# Mutating a nanobody against a DUF3841 protein

The target is a DUF3841 domain-containing protein from Spartinivicinus.

Target sequence: MKLWTFQHTKVAEHLEYNNIYYADPKHVDDNWLIAYRWMSERMQERNINIQNSTPIWLWAYQPTFSILYDLLSEHEFSQGICLIEVDVPGEQAIFSCYDQWNTFLYFCLEHKKIPIIDNKYRKMFTSFHDLTHNGIQVTLPYLKREWVSQVKDLTHYIRSNDWCENNSLISFETNV

Starting nanobody: EVQLVESGGGLVQAGGSLRLSCVASGITLRNNDMAWYRQPPGNERDWVATIPARGTYYADSVKGRFTVSRDNAKNTLYLQMNSLEPEDTATYYCWDQRNKIWGQGTLVTVSS

Folding the sequences together gives this model.
Amino acid sequence: MKLWTFQHTKVAEHLEYNNIYYADPKHVDDNWLIAYRWMSERMQERNINIQNSTPIWLWAYQPTFSILYDLLSEHEFSQGICLIEVDVPGEQAIFSCYDQWNTFLYFCLEHKKIPIIDNKYRKMFTSFHDLTHNGIQVTLPYLKREWVSQVKDLTHYIRSNDWCENNSLISFETNV
Amino acid sequence: EVQLVESGGGLVQAGGSLRLSCVASGITLRNNDMAWYRQPPGNERDWVATIPARGTYYADSVKGRFTVSRDNAKNTLYLQMNSLEPEDTATYYCWDQRNKIWGQGTLVTVSS
Repeated sequence: MKLWTFQHTKVAEHLEYNNIYYADPKHVDDNWLIAYRWMSERMQERNINIQNSTPIWLWAYQPTFSILYDLLSEHEFSQGICLIEVDVPGEQAIFSCYDQWNTFLYFCLEHKKIPIIDNKYRKMFTSFHDLTHNGIQVTLPYLKREWVSQVKDLTHYIRSNDWCENNSLISFETNV
Repeated sequence: EVQLVESGGGLVQAGGSLRLSCVASGITLRNNDMAWYRQPPGNERDWVATIPARGTYYADSVKGRFTVSRDNAKNTLYLQMNSLEPEDTATYYCWDQRNKIWGQGTLVTVSS
């Protein structure tokens, strides 16, 4: 299945020389680490080996220029950013309901702990089948070089104010 | 330079309403996680509400009384506060999750 993620260009470089990239928990906001560890545990329960890393978050749909404009400052472009398209085995990807994940995330943020009884939150993994692409999020334990189908370097992009309403897809160099 | 400027605070009687605004400059708020926090006198900042790209999320203490929204054309975040109580007295801050930027705050005082 095809998925998309914005990553630092060093991630793509890492994958050129190493077959696997693991996300570093030290790059996650401290406020979110409690919820992220809970997601990692759900992945481990499904026999997905995430080791000591954190989930990698992906779009289930190809991003647009409006999303690019909203997510990335000019400083982030100058620091090196790319869009990575991956084609992954279904058993490595965990799909969840975006809205139920955010409800859980903000519970953890408010209470600074996970819920004692989390059964209602675990429904995020089964309640997404009737959702549109915008209601579905995807996590991976890592990125593999063999999954990477295309990489688009965005570092030379100059942010444009007309992207703000531009719903065109970010195409790769070999688009047809 | 990135700035967040809150306004709309003031003194209000219990049961009253206020609308806070947070105007952003140097960034766009579209599809960002924007949030409201509040700091009661002598206490730490507490999360109030967040508006990500989709949906709205609230602390239990404000659910049904407060509404977070944004106007992307005006690059402005809003907090509508209804049925205010004395325990809502705090300095209210907007927060940009992506850039890790706080506003300067706007004081809300709810009198009994």

All structures and binding changes described here come from computational prediction, not from measurement.

(1) Let's talk about Arg54Asn, in the binder's CDR2 loop. It is predicted to hurt binding relative to the starting nanobody, our first working design. Arg54 rests against target Tyr98 and Asn134 and hydrogen-bonds to the backbone of Asn134. Asparagine can also donate hydrogen bonds, but it may be too short to cover this patch. The mutant cannot be placed reliably on the target, so its own contacts are unknown, and Arg54 stays.

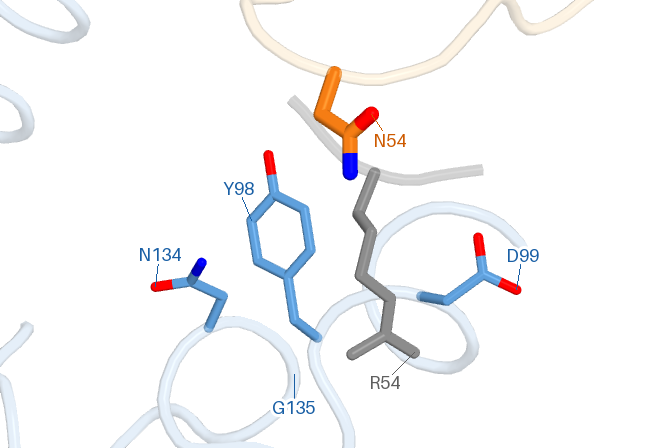
Arg54Asn beside target Tyr98, Asp99, Asn134 and Gly135, with the old side chain in gray, the new one in orange and target residues in blue. Only one of the repeated predictions is pictured each time, with dashes for its possible hydrogen bonds; the text follows the consensus of the predictions, so the two can differ.

(2) The effect of Tyr57Lys, also in CDR2, is a predicted drop in target engagement relative to the working design. Tyr57 lies along a target helix, touching Asp99, Asn102, Thr103 and Tyr106, and hydrogen-bonds to Asp99. Lysine could in principle pair with that aspartate, but a flexible chain is probably a poor substitute for a broad, rigid ring. No dependable binding geometry emerges, and the mutation is dropped.

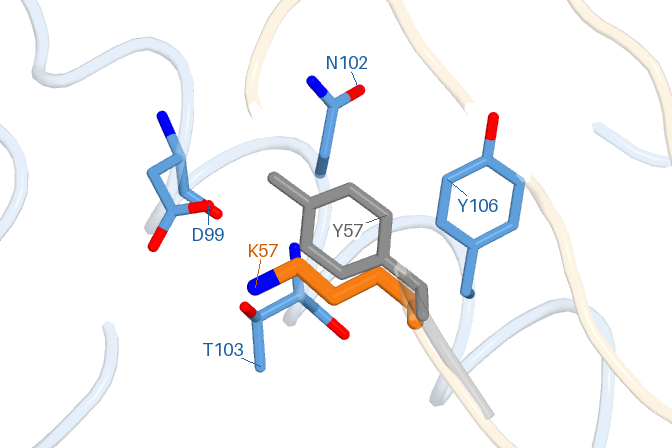
Tyr57Lys laid onto the earlier design's pose, with target Asp99, Asn102, Thr103 and Tyr106.

(3) Next to the working design, the CDR2 mutant Tyr58Pro is predicted to bind about equally well. Tyr58 only grazes target Glu110, and proline makes no lasting contact, so there seems to be little to lose directly. The binder does shift: its Tyr57 gains a hydrogen bond to target Asn102, while its Arg30 comes near another positive charge, target Arg159. These effects may offset each other. The working design keeps Tyr58.

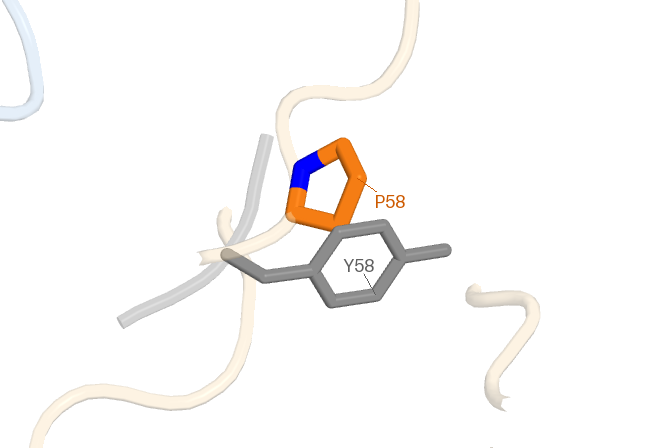
Tyr58Pro, with no target residue near enough to be drawn.

(4) Consider Arg54Gly, which is expected to weaken binding compared with the working design. Glycine removes the whole side chain that reaches target Tyr98 and Asn134, and it gives the backbone more freedom. Either change could be costly, though the modelled complex is too uncertain to tell them apart. The mutation is not kept.

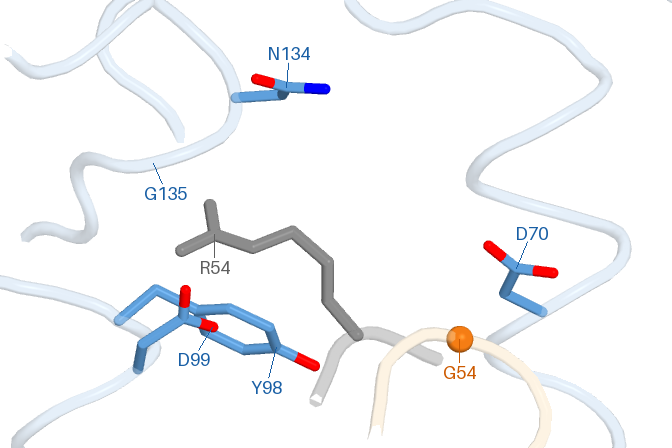
Arg54Gly with target Asp70, Tyr98, Asp99, Asn134 and Gly135.

(5) With Tyr58Arg, computed engagement of the target is reduced relative to the working design. A positive charge near target Glu110 might look attractive, yet the mutant settles into no convincing orientation. Losing the tyrosine's faint contact does not explain this, since proline loses it too and is tolerated. Tyr58 remains.

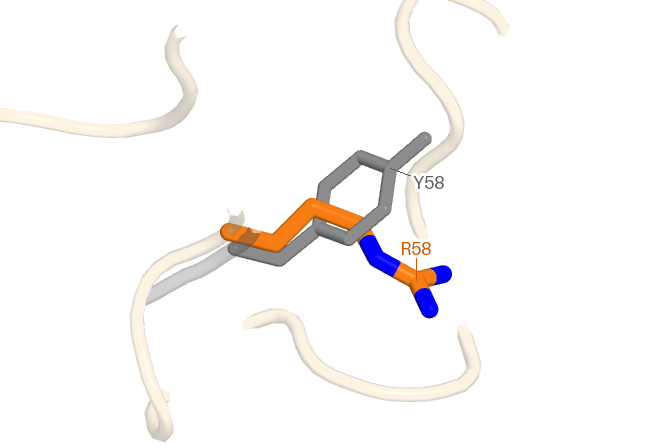
Tyr58Arg, with no target residue within drawing distance.

(6) Next to the working design, the double mutant carrying Thr28Leu and Tyr57Ser is predicted to bind worse. Thr28, in CDR1, only brushes target Tyr69, Asp70 and Arg159, whereas Tyr57 is well seated on the target helix. Serine keeps a hydroxyl but lacks the ring that holds it out toward target Asp99. That makes it a plausible suspect, but the mutations arrive together and the mutant's placement is unreliable, so neither can be assigned the blame. Both are discarded.

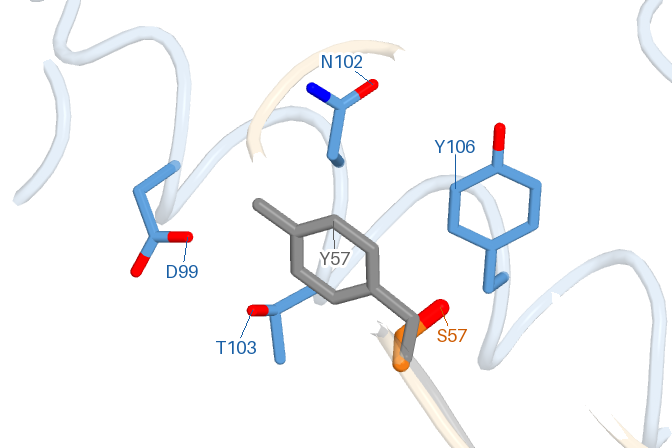
Tyr57Ser laid onto the earlier design's pose, with target Asp99, Asn102, Thr103 and Tyr106.

(7) Let's turn to Tyr57Gln. It hurts predicted binding, so the working design is unchanged. Glutamine offers hydrogen bonding without lysine's charge, but it has no aromatic face to lay against target Asn102, Thr103 and Tyr106. There is no trustworthy structure to inspect, though the mutants at this position suggest that polarity alone is insufficient.

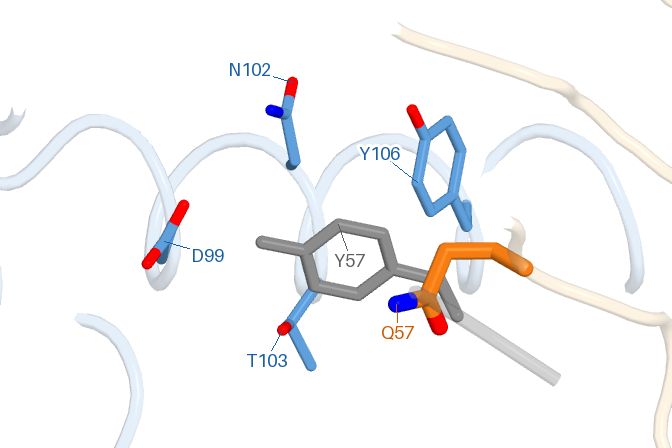
Tyr57Gln with target Asp99, Asn102, Thr103 and Tyr106.

(8) The modelled effect of Arg54Pro is weaker engagement than the working design, and it is set aside. Proline constrains the backbone and cannot donate a hydrogen bond to target Asn134. Where this mutant would sit is unclear. Asparagine, glycine and proline differ widely in chemistry but are all much smaller than arginine, which points to lost reach and contact surface as their shared problem.

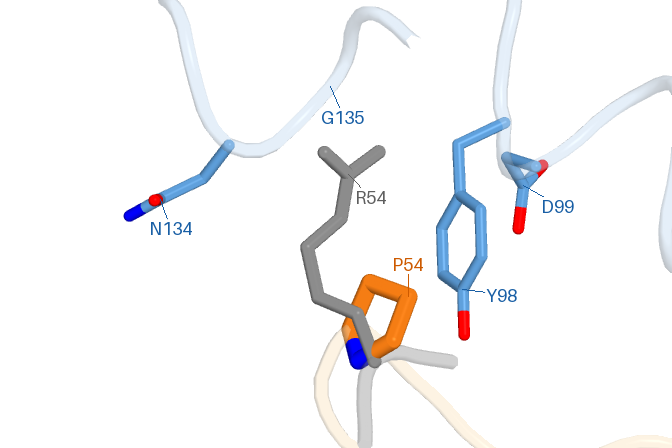
Arg54Pro with target Tyr98, Asp99, Asn134 and Gly135.

(9) Next to the working design, the CDR1 mutant Asn31Gly is predicted to bind better. Asn31 presses against target Asp70 and hydrogen-bonds to it, while glycine merely skims Asp70, Leu71, Leu72 and Ser73. The contacts alone do not explain the gain. Glycine can adopt backbone angles that other residues find difficult, so the loop may fit this stretch of the target with less strain. Asn31Gly enters the working design.

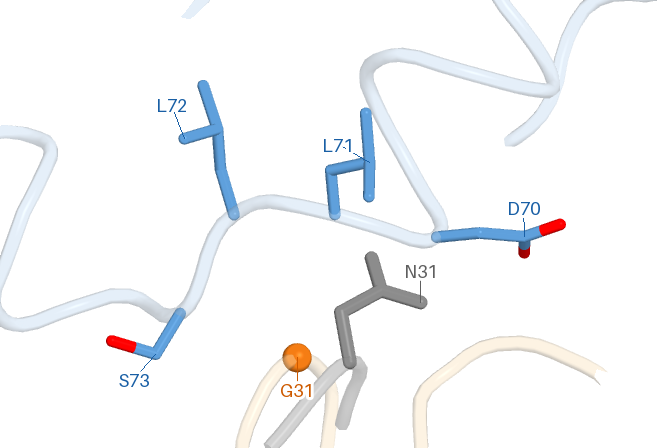
Asn31Gly, with the old binder laid onto the new pose beside target Asp70, Leu71, Leu72 and Ser73.

(10) Now take Gln97His, in CDR3. It leaves predicted binding about level with the new working design. Gln97 hydrogen-bonds to target Asp29 and leans on both Asp29 and Trp32. Histidine instead touches target Leu109 and hydrogen-bonds to Glu110, while the binder's framework residue Trp47 loses its own contact with Leu109. This looks like an even exchange of partners, and Gln97 is retained.

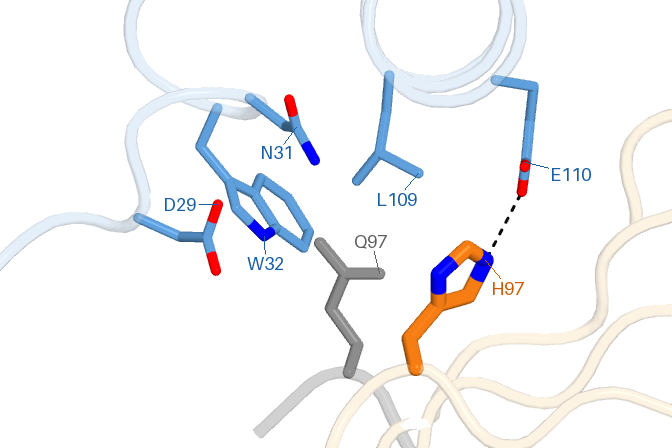
Gln97His with target Asp29, Asn31, Trp32, Leu109 and Glu110.

(11) With Pro52Gln, in CDR2, predicted target engagement improves relative to the working design. Proline makes only glancing contact with target Tyr106, whereas glutamine hydrogen-bonds to Tyr98, Asn102 and Tyr106. Its amide can both donate and accept, which probably suits this cluster of polar groups. Elsewhere, binder Ala59 comes to rest on target Glu110, and binder Arg54 gives up its packing against target Asn134. Pro52Gln is carried forward alongside Asn31Gly.

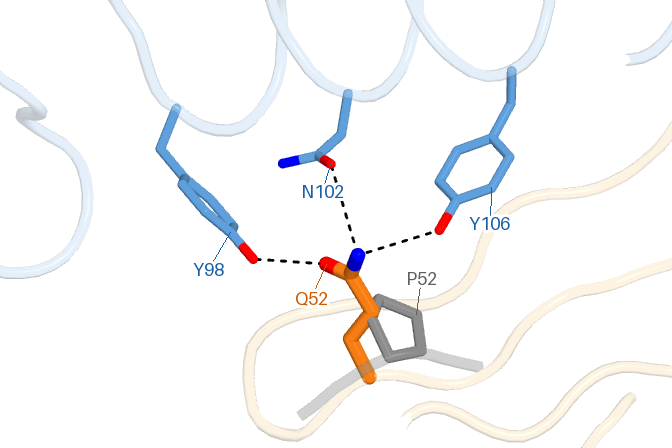
Pro52Gln with target Tyr98, Asn102 and Tyr106.

(12) Compared with this working design, the CDR1 mutant Asp33Gly is expected to bind worse. Asp33, which hydrogen-bonds to target Tyr106 in the starting complex, by now only brushes target Trp32, and glycine holds no steady contact. Binder Gln97 also loses its hydrogen bond to target Asp29, although binder Arg54 regains its packing against target Asn134. A side chain at position 33 may help fill the space near Trp32 and support its neighbours. Asp33 stays.

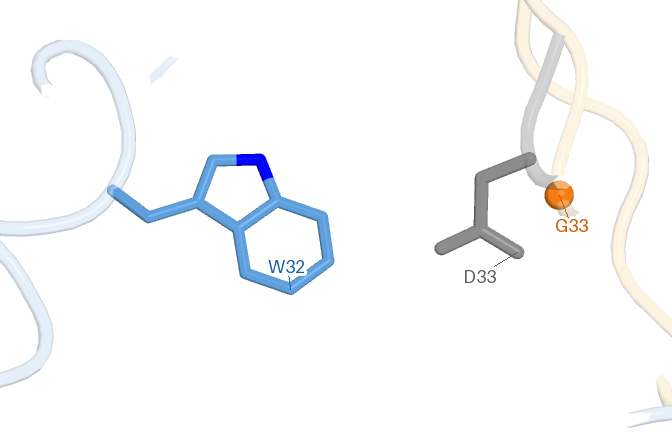
Asp33Gly with target Trp32.

(13) Let's talk about Asn32Asp, next door in CDR1. It lowers predicted binding relative to the working design and is not adopted. Both side chains touch target Ser73 only lightly, and binder Asp46 even gains a salt bridge to target Lys112, so the contacts offer no clear cause. One possibility is that a negative charge is unwelcome beside a target segment containing Asp70, Glu74 and Glu76.

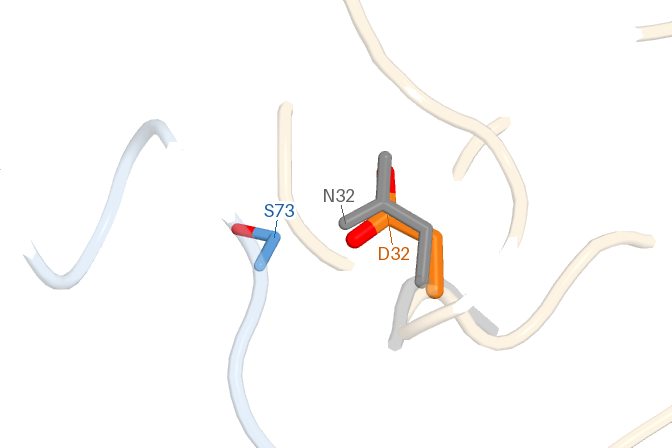
Asn32Asp with target Ser73.

(14) The computed effect of Tyr57Phe is reduced engagement relative to the working design. The ring still lies against target Asn102 and Tyr106, but without the hydroxyl there is no hydrogen bond to Asp99. The salt bridge from binder Asp46 to target Lys112 appears again and evidently does not compensate. Together with the lysine and glutamine mutants, this suggests that position 57 needs both ring and hydroxyl. Tyr57 is kept.

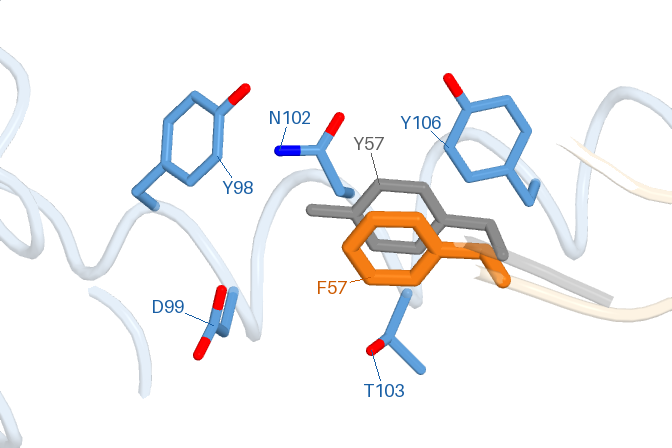
Tyr57Phe with target Tyr98, Asp99, Asn102, Thr103 and Tyr106.

(15) Next to the working design, the mutant combining Asp33Ile and Arg54Phe is predicted to bind far better. Ile33 sits against target Trp32, which aspartate scarcely reaches. In the working design, Arg54 contacts target Trp59, Leu71 and Tyr98 and hydrogen-bonds to the Asn134 backbone. Phe54 gives up that bond but keeps the other contacts and also lies against target Asp70 and Asn134. Both mutations put a hydrophobic side chain in place of a charged one beside largely nonpolar target residues, which probably makes these surfaces easier to bury. Phenylalanine also has the bulk that the earlier replacements at position 54 lack. In CDR1, Thr28 now touches and hydrogen-bonds to target Glu74, and Asn32 hydrogen-bonds to target Ser73, while Ala53 in CDR2 loses contact with target Asp70. Neither mutation is tested alone, so the credit belongs to the pair, and both join the working design.

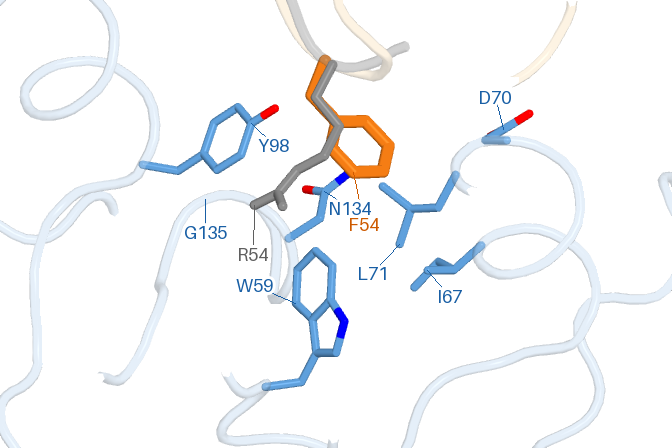
Arg54Phe with target Trp59, Ile67, Asp70, Leu71, Tyr98, Asn134 and Gly135.

(16) Consider Arg98Glu, in CDR3. It makes little difference to predicted binding compared with the working design. Arg98 lies against target Glu76 and forms a salt bridge with it. Glutamate instead brings two negative charges together, and binder Asn32 loses its hydrogen bond to target Ser73. The contacts would suggest a penalty and do not explain its absence, though water may screen the charges here. The working design keeps Arg98.

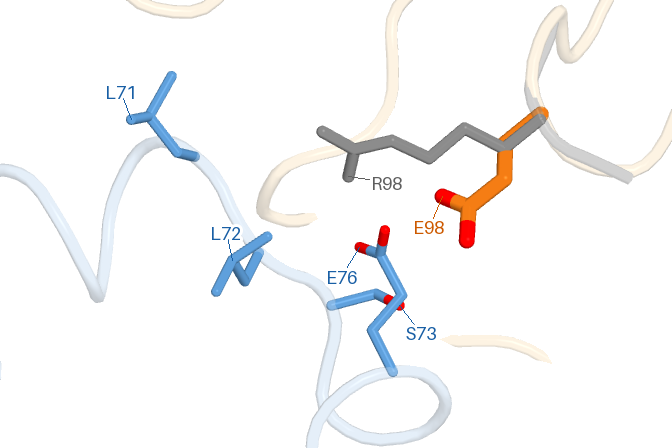
Arg98Glu with target Leu71, Leu72, Ser73 and Glu76.

The best design overall carries Asn31Gly, Asp33Ile, Pro52Gln and Arg54Phe. It is predicted to bind far better than the starting nanobody, with moderate confidence in the modelled interface.

Final sequence: EVQLVESGGGLVQAGGSLRLSCVASGITLRGNIMAWYRQPPGNERDWVATIQAFGTYYADSVKGRFTVSRDNAKNTLYLQMNSLEPEDTATYYCWDQRNKIWGQGTLVTVSS

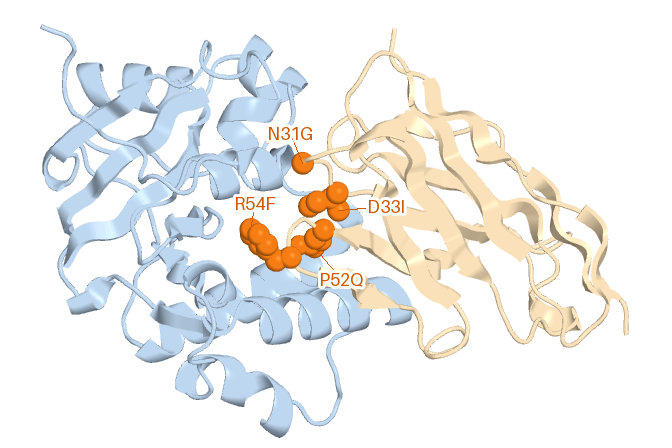
The whole final complex, with the target in pale blue, the binder in pale orange and the side chains that differ from the start as orange spheres.

Against this target, the predictions favor an interface built around the binder's CDR2. Position 57 does best as tyrosine, with its ring on the helix bearing target Asn102, Thr103 and Tyr106 and its hydroxyl at Asp99. Position 52 benefits from glutamine, which hydrogen-bonds to target Tyr98, Asn102 and Tyr106. The largest predicted gain comes from a hydrophobic pair: Phe54 against target Trp59, Leu71 and Tyr98, together with CDR1's Ile33 against target Trp32. Nearby, glycine is favored over asparagine at binder position 31.

Around this core, binder Thr28, Arg30 and Asn32 hydrogen-bond along the target stretch from Tyr69 to Glu74. Binder Trp47, Ala59 and Asp60 meet the region around target Glu110, and binder Gln97 and Lys100 engage target Asp29. Most of these supporting contacts are not tested individually. Binder positions 58, 97 and 98 each tolerate a substitution, but with no predicted gain.

The predictions argue against small residues at binder position 54, losing either the ring or the hydroxyl at 57, glycine at 33, aspartate at 32 and arginine at 58. They also favor judging a polar contact by its setting: the hydrogen bond from binder Tyr57 appears worth preserving, while the one from Asn31 and the salt bridge from Arg98 can be given up at no evident cost to computed binding.